# Replacements in an antibody Fv directed at an Impact N-terminal domain-containing protein

Target, Impact N-terminal domain-containing protein: MSYQTLKHAITARLEIKKSVFIAYAYPVTSREQAMFHVEQLRKQYADARHHCWAYIIGDPNNTTSAGFDDDGEPNGTAGRPILNVLQHKSIGNVIIIVVRYFGGIKLGAGGLTRAYAGSAQAAVDEMTLSPYIPMVQAQILAEFATEAQCRYIVESLGGSIDDVDYSKQVILTVTLAEANVDRLKERLAMDGRVLESP

Starting Fv, numbered sequentially along each chain: VH: QVQLVQSGAEVKKPGASVKVSCKASGYTSTNYYLHWVRQAPGQGLEWMGETLVPVDFTTYNEKFKGKATMTRDTSTSTAYMELSSLRSEDTAVYYCTIQIVDENSVPYWGQGTLVTVSS VL: DIVMTQTPLSLSVTPGQPASISCRSSQSLEDDDGESYLEWYLQKPGQSPKLLIYKASNRFSGVPDRFSGSGSGTGFTLKISRVEAEDVGVYYCFQNLDTPATFGGGTKLEIK

The predicted pose of the binder on its target:
Amino acid sequence: MSYQTLKHAITARLEIKKSVFIAYAYPVTSREQAMFHVEQLRKQYADARHHCWAYIIGDPNNTTSAGFDDDGEPNGTAGRPILNVLQHKSIGNVIIIVVRYFGGIKLGAGGLTRAYAGSAQAAVDEMTLSPYIPMVQAQILAEFATEAQCRYIVESLGGSIDDVDYSKQVILTVTLAEANVDRLKERLAMDGRVLESP
Amino acid sequence: QVQLVQSGAEVKKPGASVKVSCKASGYTSTNYYLHWVRQAPGQGLEWMGETLVPVDFTTYNEKFKGKATMTRDTSTSTAYMELSSLRSEDTAVYYCTIQIVDENSVPYWGQGTLVTVSS
Amino acid sequence: DIVMTQTPLSLSVTPGQPASISCRSSQSLEDDDGESYLEWYLQKPGQSPKLLIYKASNRFSGVPDRFSGSGSGTGFTLKISRVEAEDVGVYYCFQNLDTPATFGGGTKLEIK
Repeated sequence: MSYQTLKHAITARLEIKKSVFIAYAYPVTSREQAMFHVEQLRKQYADARHHCWAYIIGDPNNTTSAGFDDDGEPNGTAGRPILNVLQHKSIGNVIIIVVRYFGGIKLGAGGLTRAYAGSAQAAVDEMTLSPYIPMVQAQILAEFATEAQCRYIVESLGGSIDDVDYSKQVILTVTLAEANVDRLKERLAMDGRVLESP
Repeated sequence: QVQLVQSGAEVKKPGASVKVSCKASGYTSTNYYLHWVRQAPGQGLEWMGETLVPVDFTTYNEKFKGKATMTRDTSTSTAYMELSSLRSEDTAVYYCTIQIVDENSVPYWGQGTLVTVSS
Repeated sequence: DIVMTQTPLSLSVTPGQPASISCRSSQSLEDDDGESYLEWYLQKPGQSPKLLIYKASNRFSGVPDRFSGSGSGTGFTLKISRVEAEDVGVYYCFQNLDTPATFGGGTKLEIK
């Protein structure tokens, strides 16, 4: 329902078996924004052998809004571990990019998986996160006599009144957390009715 | 031909500092480790720390944290090691080295710099 | 810290005879693939150390084939099949798998 979002870009560095891992995290709202950061880091670290990444756009439980890349590491050893950390921590609208400089010691598939997960975790430990609460707009049909109660209920649920239309009846256009829509319907009872969206 | 040329011998009093330079030539890889190693008179070799080039990620032997500072000037391909608050036990030959990361081997050594600390 | 223990501390060898130097590490020097990261150096009198062997058994370029390295895990041996006068000096083993990197205490080789 709600999930965490990154407030500003961060970086973390660590060494694992002589390899240096440099993790970057950026807030992003599209794949295009995510890929821009990947390309900038490929230019900055053109001599690094691997620029592995994972991103999530929107809800971290929606895998169709996610992507990852191993960038020359063995399949499944880099991008997937990074993605798993983001999903486990419920972080969305983010990309993590891990730049690796090989240090002369092979890590093996298990070692690489742990290293990329650890690098992603190091980045998460530096993050400043804020909750993202999905919001929806709804219309409430009310009578003139019940308008004040409908406004009170909306506001008591943390919602806002965006517009009102007065004719034979009152139509309130409101914005509130998606999670509160069912509670809004219950509390309105006979005082108003949430109109079915088109 | 790979060469590591170090600055000349130094004689210092206790409490002073010294900065040893190491200039690399002939090594063309962009990704390698630079190490510093010391050898006190009549003693064995002791690793002091390393810097991963080109990102300048430096890791020190705990024994030398606060004593040694390792830096690098990318424009001249010159590395530096500064020793502070010198004591007589800091008298040693100091070597810079290059590690080939693909082989994980350290074949290239400077000629060494003798630092003598005497009262 | 990985402690590297060399034996013997010194040896005297008749020219043309074999020599053997041992190095033990306090922890395994193997990576996840089983490759051991152990190096051997010779420091001749008045010179910088010179690489002989890397990854336990690989001779560095230009090193005579009378030098060979063997071993894995925690136990390693440098062998010289026929000692020559130019082989005089101090031999060191070295690990750079874990920080801090560490050297053995050295083995002085002399000609009888």

All structures and binding outcomes described here were predicted, and no experimental affinity data support them.

## 1. VH Tyr33Lys

VH Tyr33, in CDR-H1, packed against target Lys18 and Gly103 and hydrogen-bonded to the Lys18 backbone. With Tyr33Lys, the Fv was predicted to be a tighter partner, and this variant became the baseline.

The lysine hydrogen-bonded to the backbones of both target residues, while VL Asp32 gained contacts with target Gly108. A flexible amine probably reached the backbone carbonyls more readily than a rigid phenol.

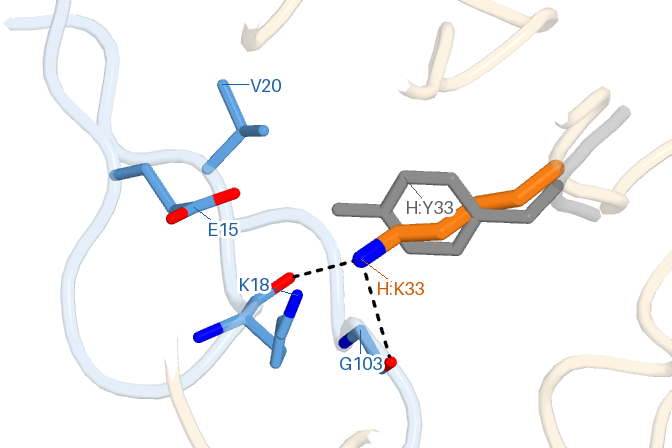
VH Tyr33Lys with target Glu15, Lys18, Val20 and Gly103, showing the old side chain in gray, the new one in orange and the target in blue. The close-ups each come from a single predicted structure, whose polar contacts are dashed; a bond that most other predictions lack is treated as absent in the text.

## 2. VL Leu97Phe

VL Leu97, in CDR-L3, rested against target Ile105. The Leu97Phe variant was predicted to perform on par with the baseline and was not retained. Phenylalanine made the same contact, suggesting that either hydrophobic side chain could cover Ile105.

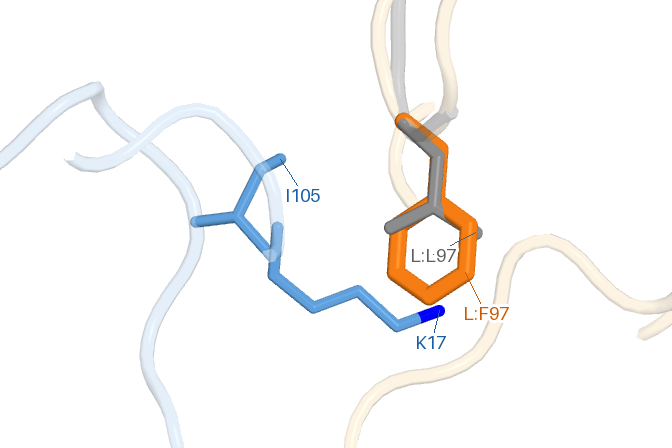
VL Leu97Phe with target Lys17 and Ile105.

## 3. VL Tyr37Asp + Asn96Pro

VL Tyr37, in CDR-L1, packed against target Ile105, and VL Asn96, in CDR-L3, hydrogen-bonded to target Lys18. Together, the replacements weakened the modelled interaction and were discarded.

Aspartate still touched Ile105, but proline only grazed Lys18 and Ile105. Either the charge beside a hydrophobic residue or the missing hydrogen bond could have been responsible.

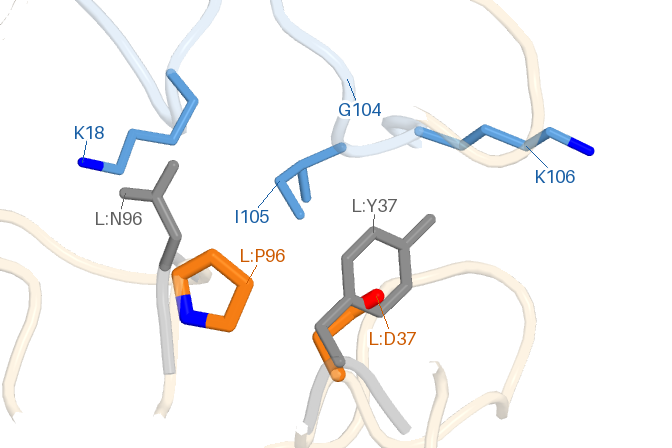
VL Tyr37Asp + Asn96Pro with target Lys18, Gly104, Ile105 and Lys106.

## 4. VH Glu50Ala + VL Asp32Lys

VH Glu50, in CDR-H2, formed a salt bridge with target Lys18, close to target Glu15. VL Asp32, in CDR-L1, touched target Leu107 and Gly108 and hydrogen-bonded to the Gly108 backbone. Predicted recognition was far poorer in this variant, which was dropped.

The Fv could not be placed reliably, so its contacts were unknown. Removing two acids and adding a base plausibly disfavored this lysine-rich surface, although neither replacement was tested alone.

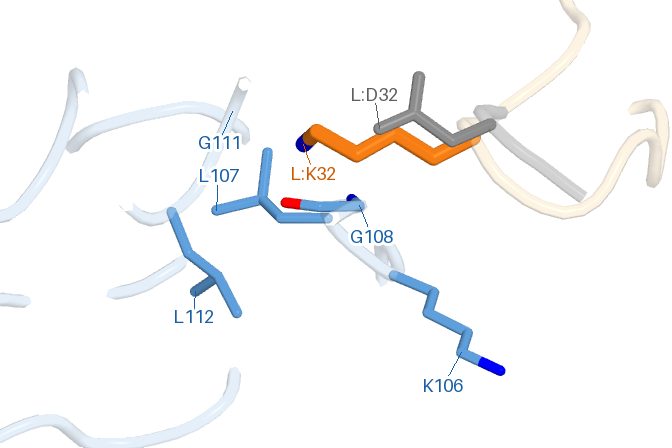
VL Asp32Lys, with the variant superposed on the earlier design's pose, beside target Lys106, Leu107, Gly108, Gly111 and Leu112.

## 5. VH Phe57Tyr

VH Phe57, in CDR-H2, lay across target strand residues Arg13, Leu14, Glu15 and Val20. With Phe57Tyr, the Fv was expected to bind about as tightly, and the baseline stood. Tyrosine covered the same residues, and its hydroxyl apparently added little.

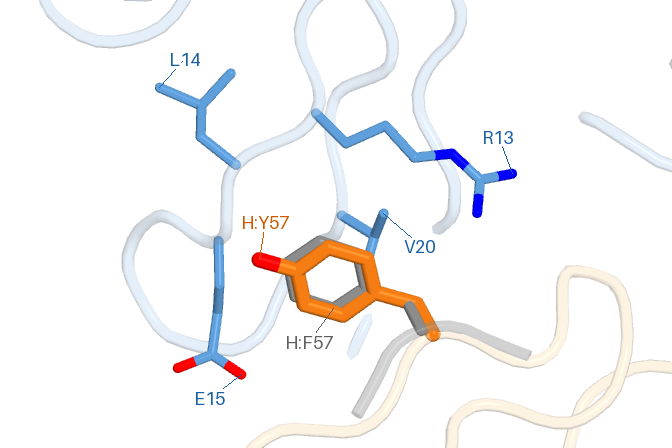
VH Phe57Tyr with target Arg13, Leu14, Glu15 and Val20.

## 6. VH Thr59Arg + VL Ala101Glu

VH Thr59, in CDR-H2, packed against and hydrogen-bonded to target Glu15, whereas VL Ala101, in CDR-L3, only brushed target Lys18. The variant performed far worse in the prediction and was discarded.

The arginine formed a salt bridge with Glu15, and the glutamate formed one with Lys18. However, VH Glu50 lost its own bridge to Lys18, and VH Lys33 came near that positive charge. VH Val55 and Phe57 also lost contacts with target Arg13 and Leu14, respectively. The new ion pairs seemingly disrupted a more favorable arrangement.

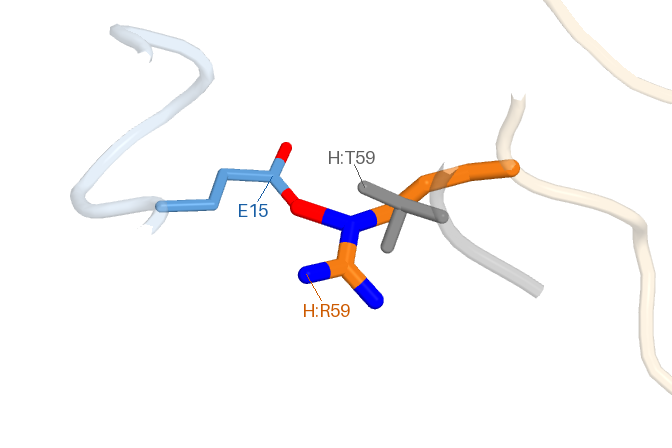
VH Thr59Arg with target Glu15.

## 7. VL Tyr37Ile + Leu97Phe

VL Tyr37 and Leu97 both contacted target Ile105. The paired replacement strengthened the computed interaction and joined VH Lys33 in the baseline.

Both new residues packed against Ile105, and VH Asn104 gained a hydrogen bond to the target Gly104 backbone. Because Leu97Phe alone had been neutral, the gain probably arose from Tyr37Ile or from the combination, perhaps through a closer hydrophobic fit.

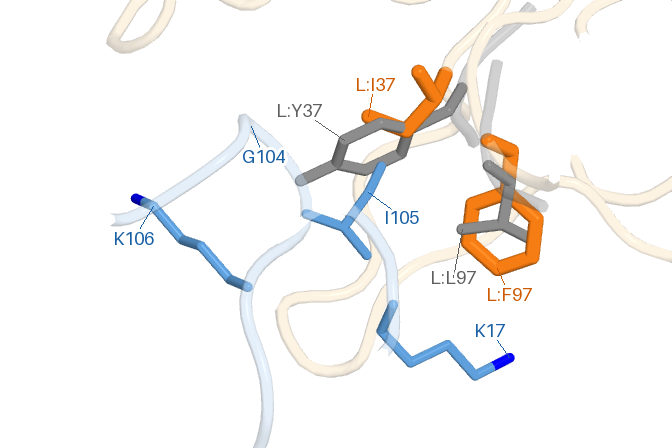
VL Tyr37Ile + Leu97Phe with target Lys17, Gly104, Ile105 and Lys106.

## 8. VL Asp31Glu + Asp32His

In CDR-L1, VL Asp31 lightly touched target Ile105 and Lys106. VL Asp32 contacted target Leu107 and Gly108, bonded to the Gly108 backbone and shared a main-chain hydrogen bond with Lys106. Predicted recognition remained about the same, and the baseline was kept.

Glutamate reached Lys106 and bonded to its backbone. Histidine preserved the main-chain bond and packed along Lys106 to Gly108, but lost the Gly108 bond. These changes may have offset each other.

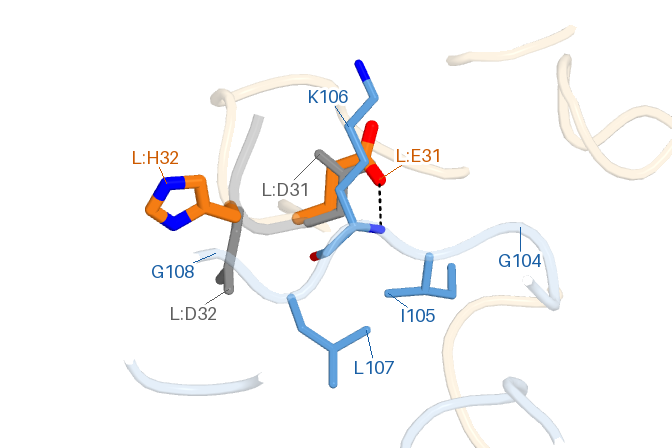
VL Asp31Glu + Asp32His with target Gly104, Ile105, Lys106, Leu107 and Gly108.

## 9. VH Val55Trp

VH Val55, in CDR-H2, sat against target Ile22, Tyr45 and Tyr101, with its backbone hydrogen-bonded to target Arg13. Val55Trp made the Fv a much looser partner in the model and was rejected.

Tryptophan kept only the Tyr45 contact. VH Pro54 also left Tyr101, and VH Phe57 left target Leu14. The indole was probably too large for the site and displaced the loop.

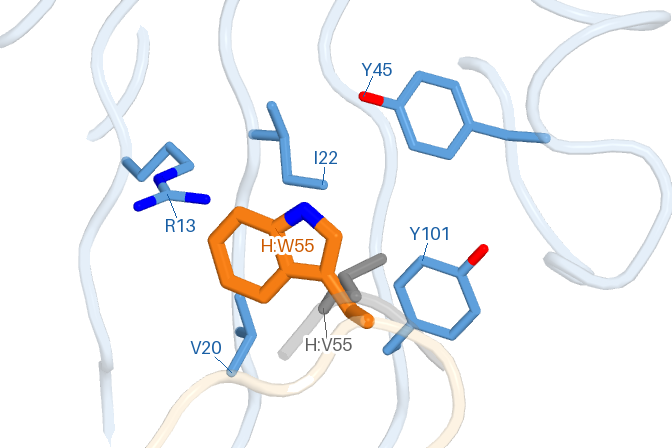
VH Val55Trp with target Arg13, Val20, Ile22, Tyr45 and Tyr101.

## 10. VH Leu52Ile + Phe57Ser

VH Leu52, in CDR-H2, packed against target Val20 and Tyr101, while VH Phe57 covered target Arg13 to Glu15 and Val20. The variant was predicted to perform far below the baseline and was dropped.

Isoleucine retained only Val20, and serine exchanged the ring's packing for a hydrogen bond to Arg13. VH Val55 and Thr59 lost their hydrogen bonds to the same strand. Reduced hydrophobic coverage was a likely cause, though the share of each replacement was unresolved.

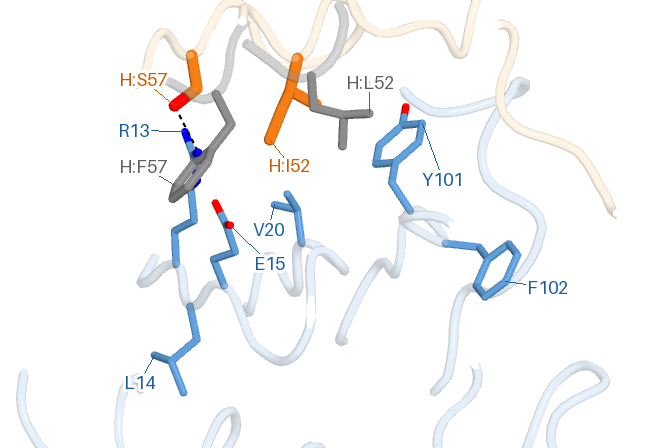
VH Leu52Ile + Phe57Ser with target Arg13, Leu14, Glu15, Val20, Tyr101 and Phe102.

## 11. VL Asp32Val

VL Asp32 lay along target Lys106 to Gly108, hydrogen-bonded to the backbone at both ends. Asp32Val left the modelled interaction neither stronger nor weaker and was not adopted.

Valine packed against this stretch without either bond. Together with the histidine variant, this suggested that the position did not require an acid.

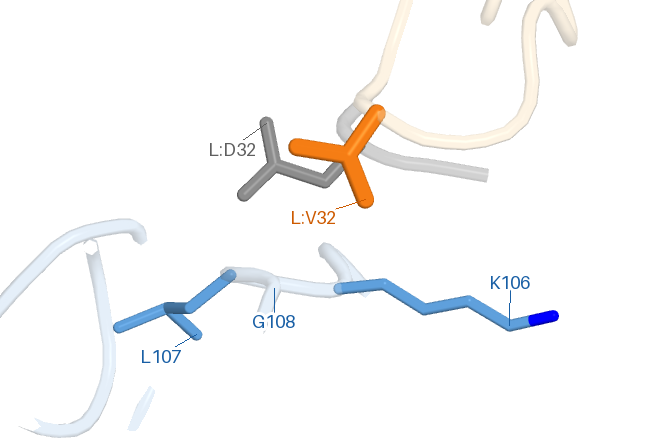
VL Asp32Val with target Lys106, Leu107 and Gly108.

## 12. VH Asp56Ser + VL Asp33Met

VH Asp56, in CDR-H2, scarcely touched target Arg13, and VL Asp33, in CDR-L1, packed against and formed a salt bridge with target Lys106. Recognition was predicted to be intact, and the baseline stayed.

Serine made no stable contact. Methionine kept the packing without the bridge, and VL Lys55 came near Lys106. The bridge may have contributed little, as is common for solvent-exposed ion pairs.

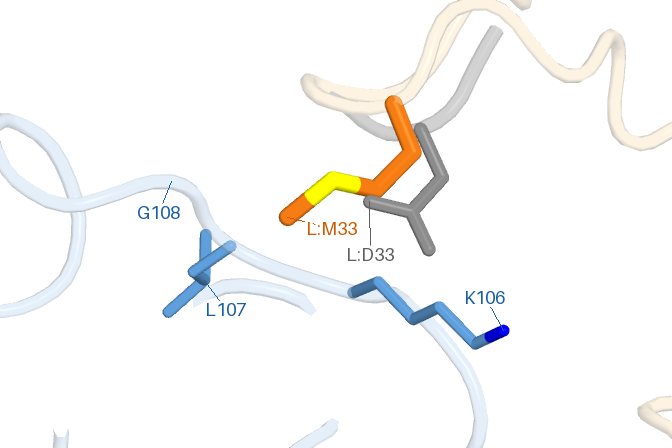
VL Asp33Met with target Lys106, Leu107 and Gly108.

## 13. VH Asn104Asp

VH Asn104, in CDR-H3, touched target Gly104 and hydrogen-bonded to its backbone. With Asn104Asp, the Fv was predicted to be a looser partner, so asparagine was kept.

Aspartate had no persistent target contact. A carboxylate cannot donate a hydrogen bond and is costly to desolvate, which may have kept it away from the glycine.

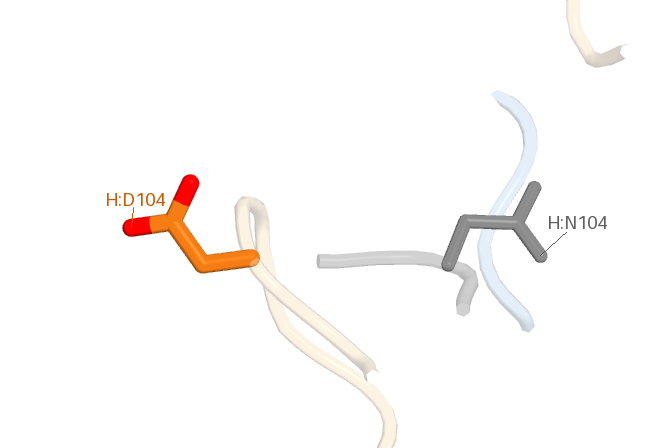
VH Asn104Asp, with the old binder superposed on the new pose and no target residue near enough to draw.

## 14. VH Pro54Phe + VL Ala101Ser

VH Pro54, in CDR-H2, packed against target Tyr101, and VL Ala101 grazed target Lys18. The variant's computed performance roughly matched the baseline, and it was not carried forward.

Phenylalanine added contact with target Asp47, and serine hydrogen-bonded to Lys18. Small losses at target Glu15, Gly103 and Gly108 may have cancelled these gains.

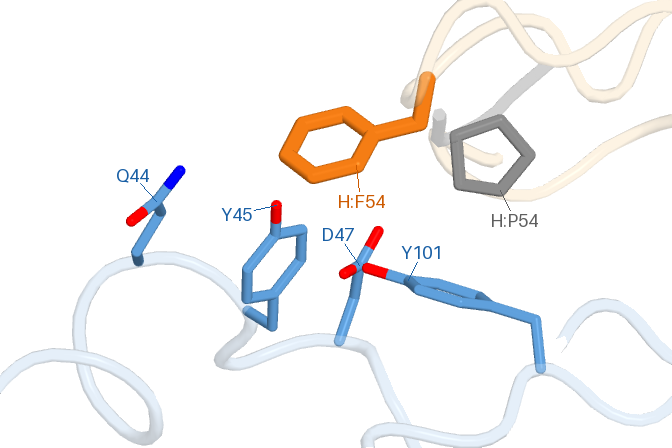
VH Pro54Phe with target Gln44, Tyr45, Asp47 and Tyr101.

## 15. VH Leu52Gly

VH Leu52 spanned target Val20 and Tyr101. Leu52Gly weakened the predicted interaction and was discarded.

Glycine made no lasting contact, and the backbone hydrogen bond to target Arg13 shifted from VH Val55 to Asp56. Removing the side chain probably uncovered a hydrophobic patch and loosened the loop.

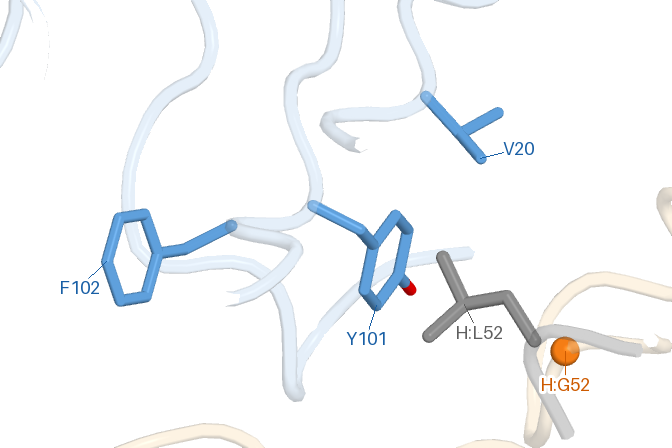
VH Leu52Gly with target Val20, Tyr101 and Phe102.

## 16. VL Ile37Leu

VL Ile37 packed against target Ile105. Modelled recognition was essentially unchanged in the Ile37Leu variant, and isoleucine was retained.

Leucine also contacted Ile105, suggesting that either aliphatic isomer sufficed. Hydrogen bonds from VH Asn104 to target Gly104 and from VL Thr99 to target Glu15 disappeared, so neither seemed essential.

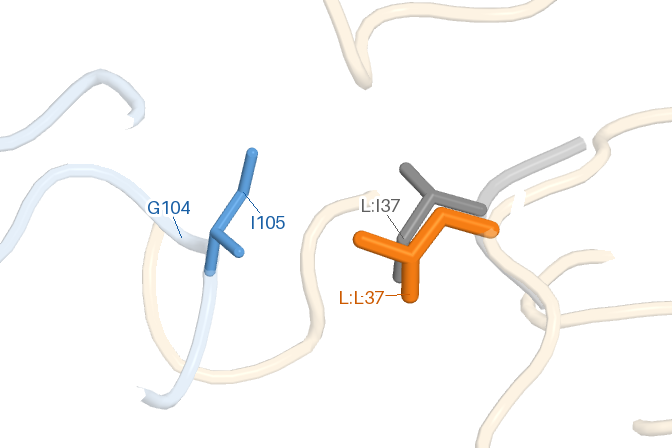
VL Ile37Leu with target Gly104 and Ile105.

## Final design and target preferences

The best design came from round 7 and carried VH Tyr33Lys and VL Tyr37Ile + Leu97Phe. It was predicted to bind far better than the starting Fv, with a confidently modelled interface.

Final sequence: VH: QVQLVQSGAEVKKPGASVKVSCKASGYTSTNYKLHWVRQAPGQGLEWMGETLVPVDFTTYNEKFKGKATMTRDTSTSTAYMELSSLRSEDTAVYYCTIQIVDENSVPYWGQGTLVTVSS VL: DIVMTQTPLSLSVTPGQPASISCRSSQSLEDDDGESILEWYLQKPGQSPKLLIYKASNRFSGVPDRFSGSGSGTGFTLKISRVEAEDVGVYYCFQNFDTPATFGGGTKLEIK

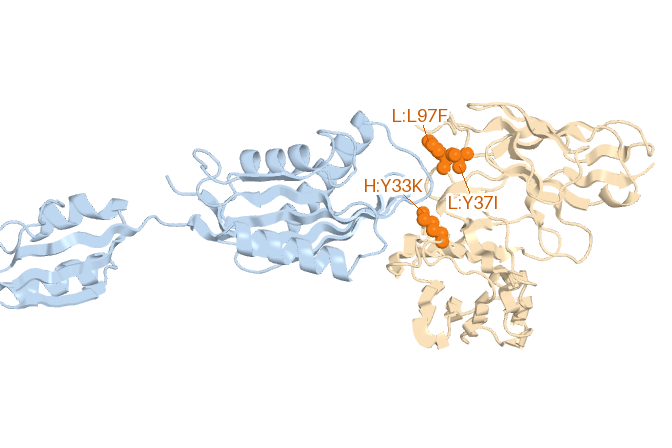
The final complex, with the target in pale blue, the Fv in pale orange and side chains differing from the start as orange spheres.

On the target surface formed by Arg13 to Glu15, Val20, Ile22, Tyr45 and Tyr101, the predictions favored well-fitted hydrophobic residues: leucine at VH 52, compact valine at VH 55 and an aromatic ring at VH 57. Target Ile105 was best served by isoleucine or leucine at VL 37, alongside VL Phe97.

Around target Lys18, Gly103 and Gly104, the predictions favored lysine at VH 33 for backbone bonding and neutral asparagine at VH 104. The best design also retained VH Glu50 and VL Asn96 against Lys18 and VH Thr59 against Glu15, although none was varied alone. VL 31 to 33, facing target Lys106 to Gly108, tolerated several substitutions.

The predictions argued against bulk at VH 55, loss of the VH 52 side chain and an acid at VH 104. They also disfavored the paired replacements that stripped the VH 57 ring, placed an acid beside target Ile105, removed acids facing the target's lysines or added competing salt bridges at target Glu15 and Lys18.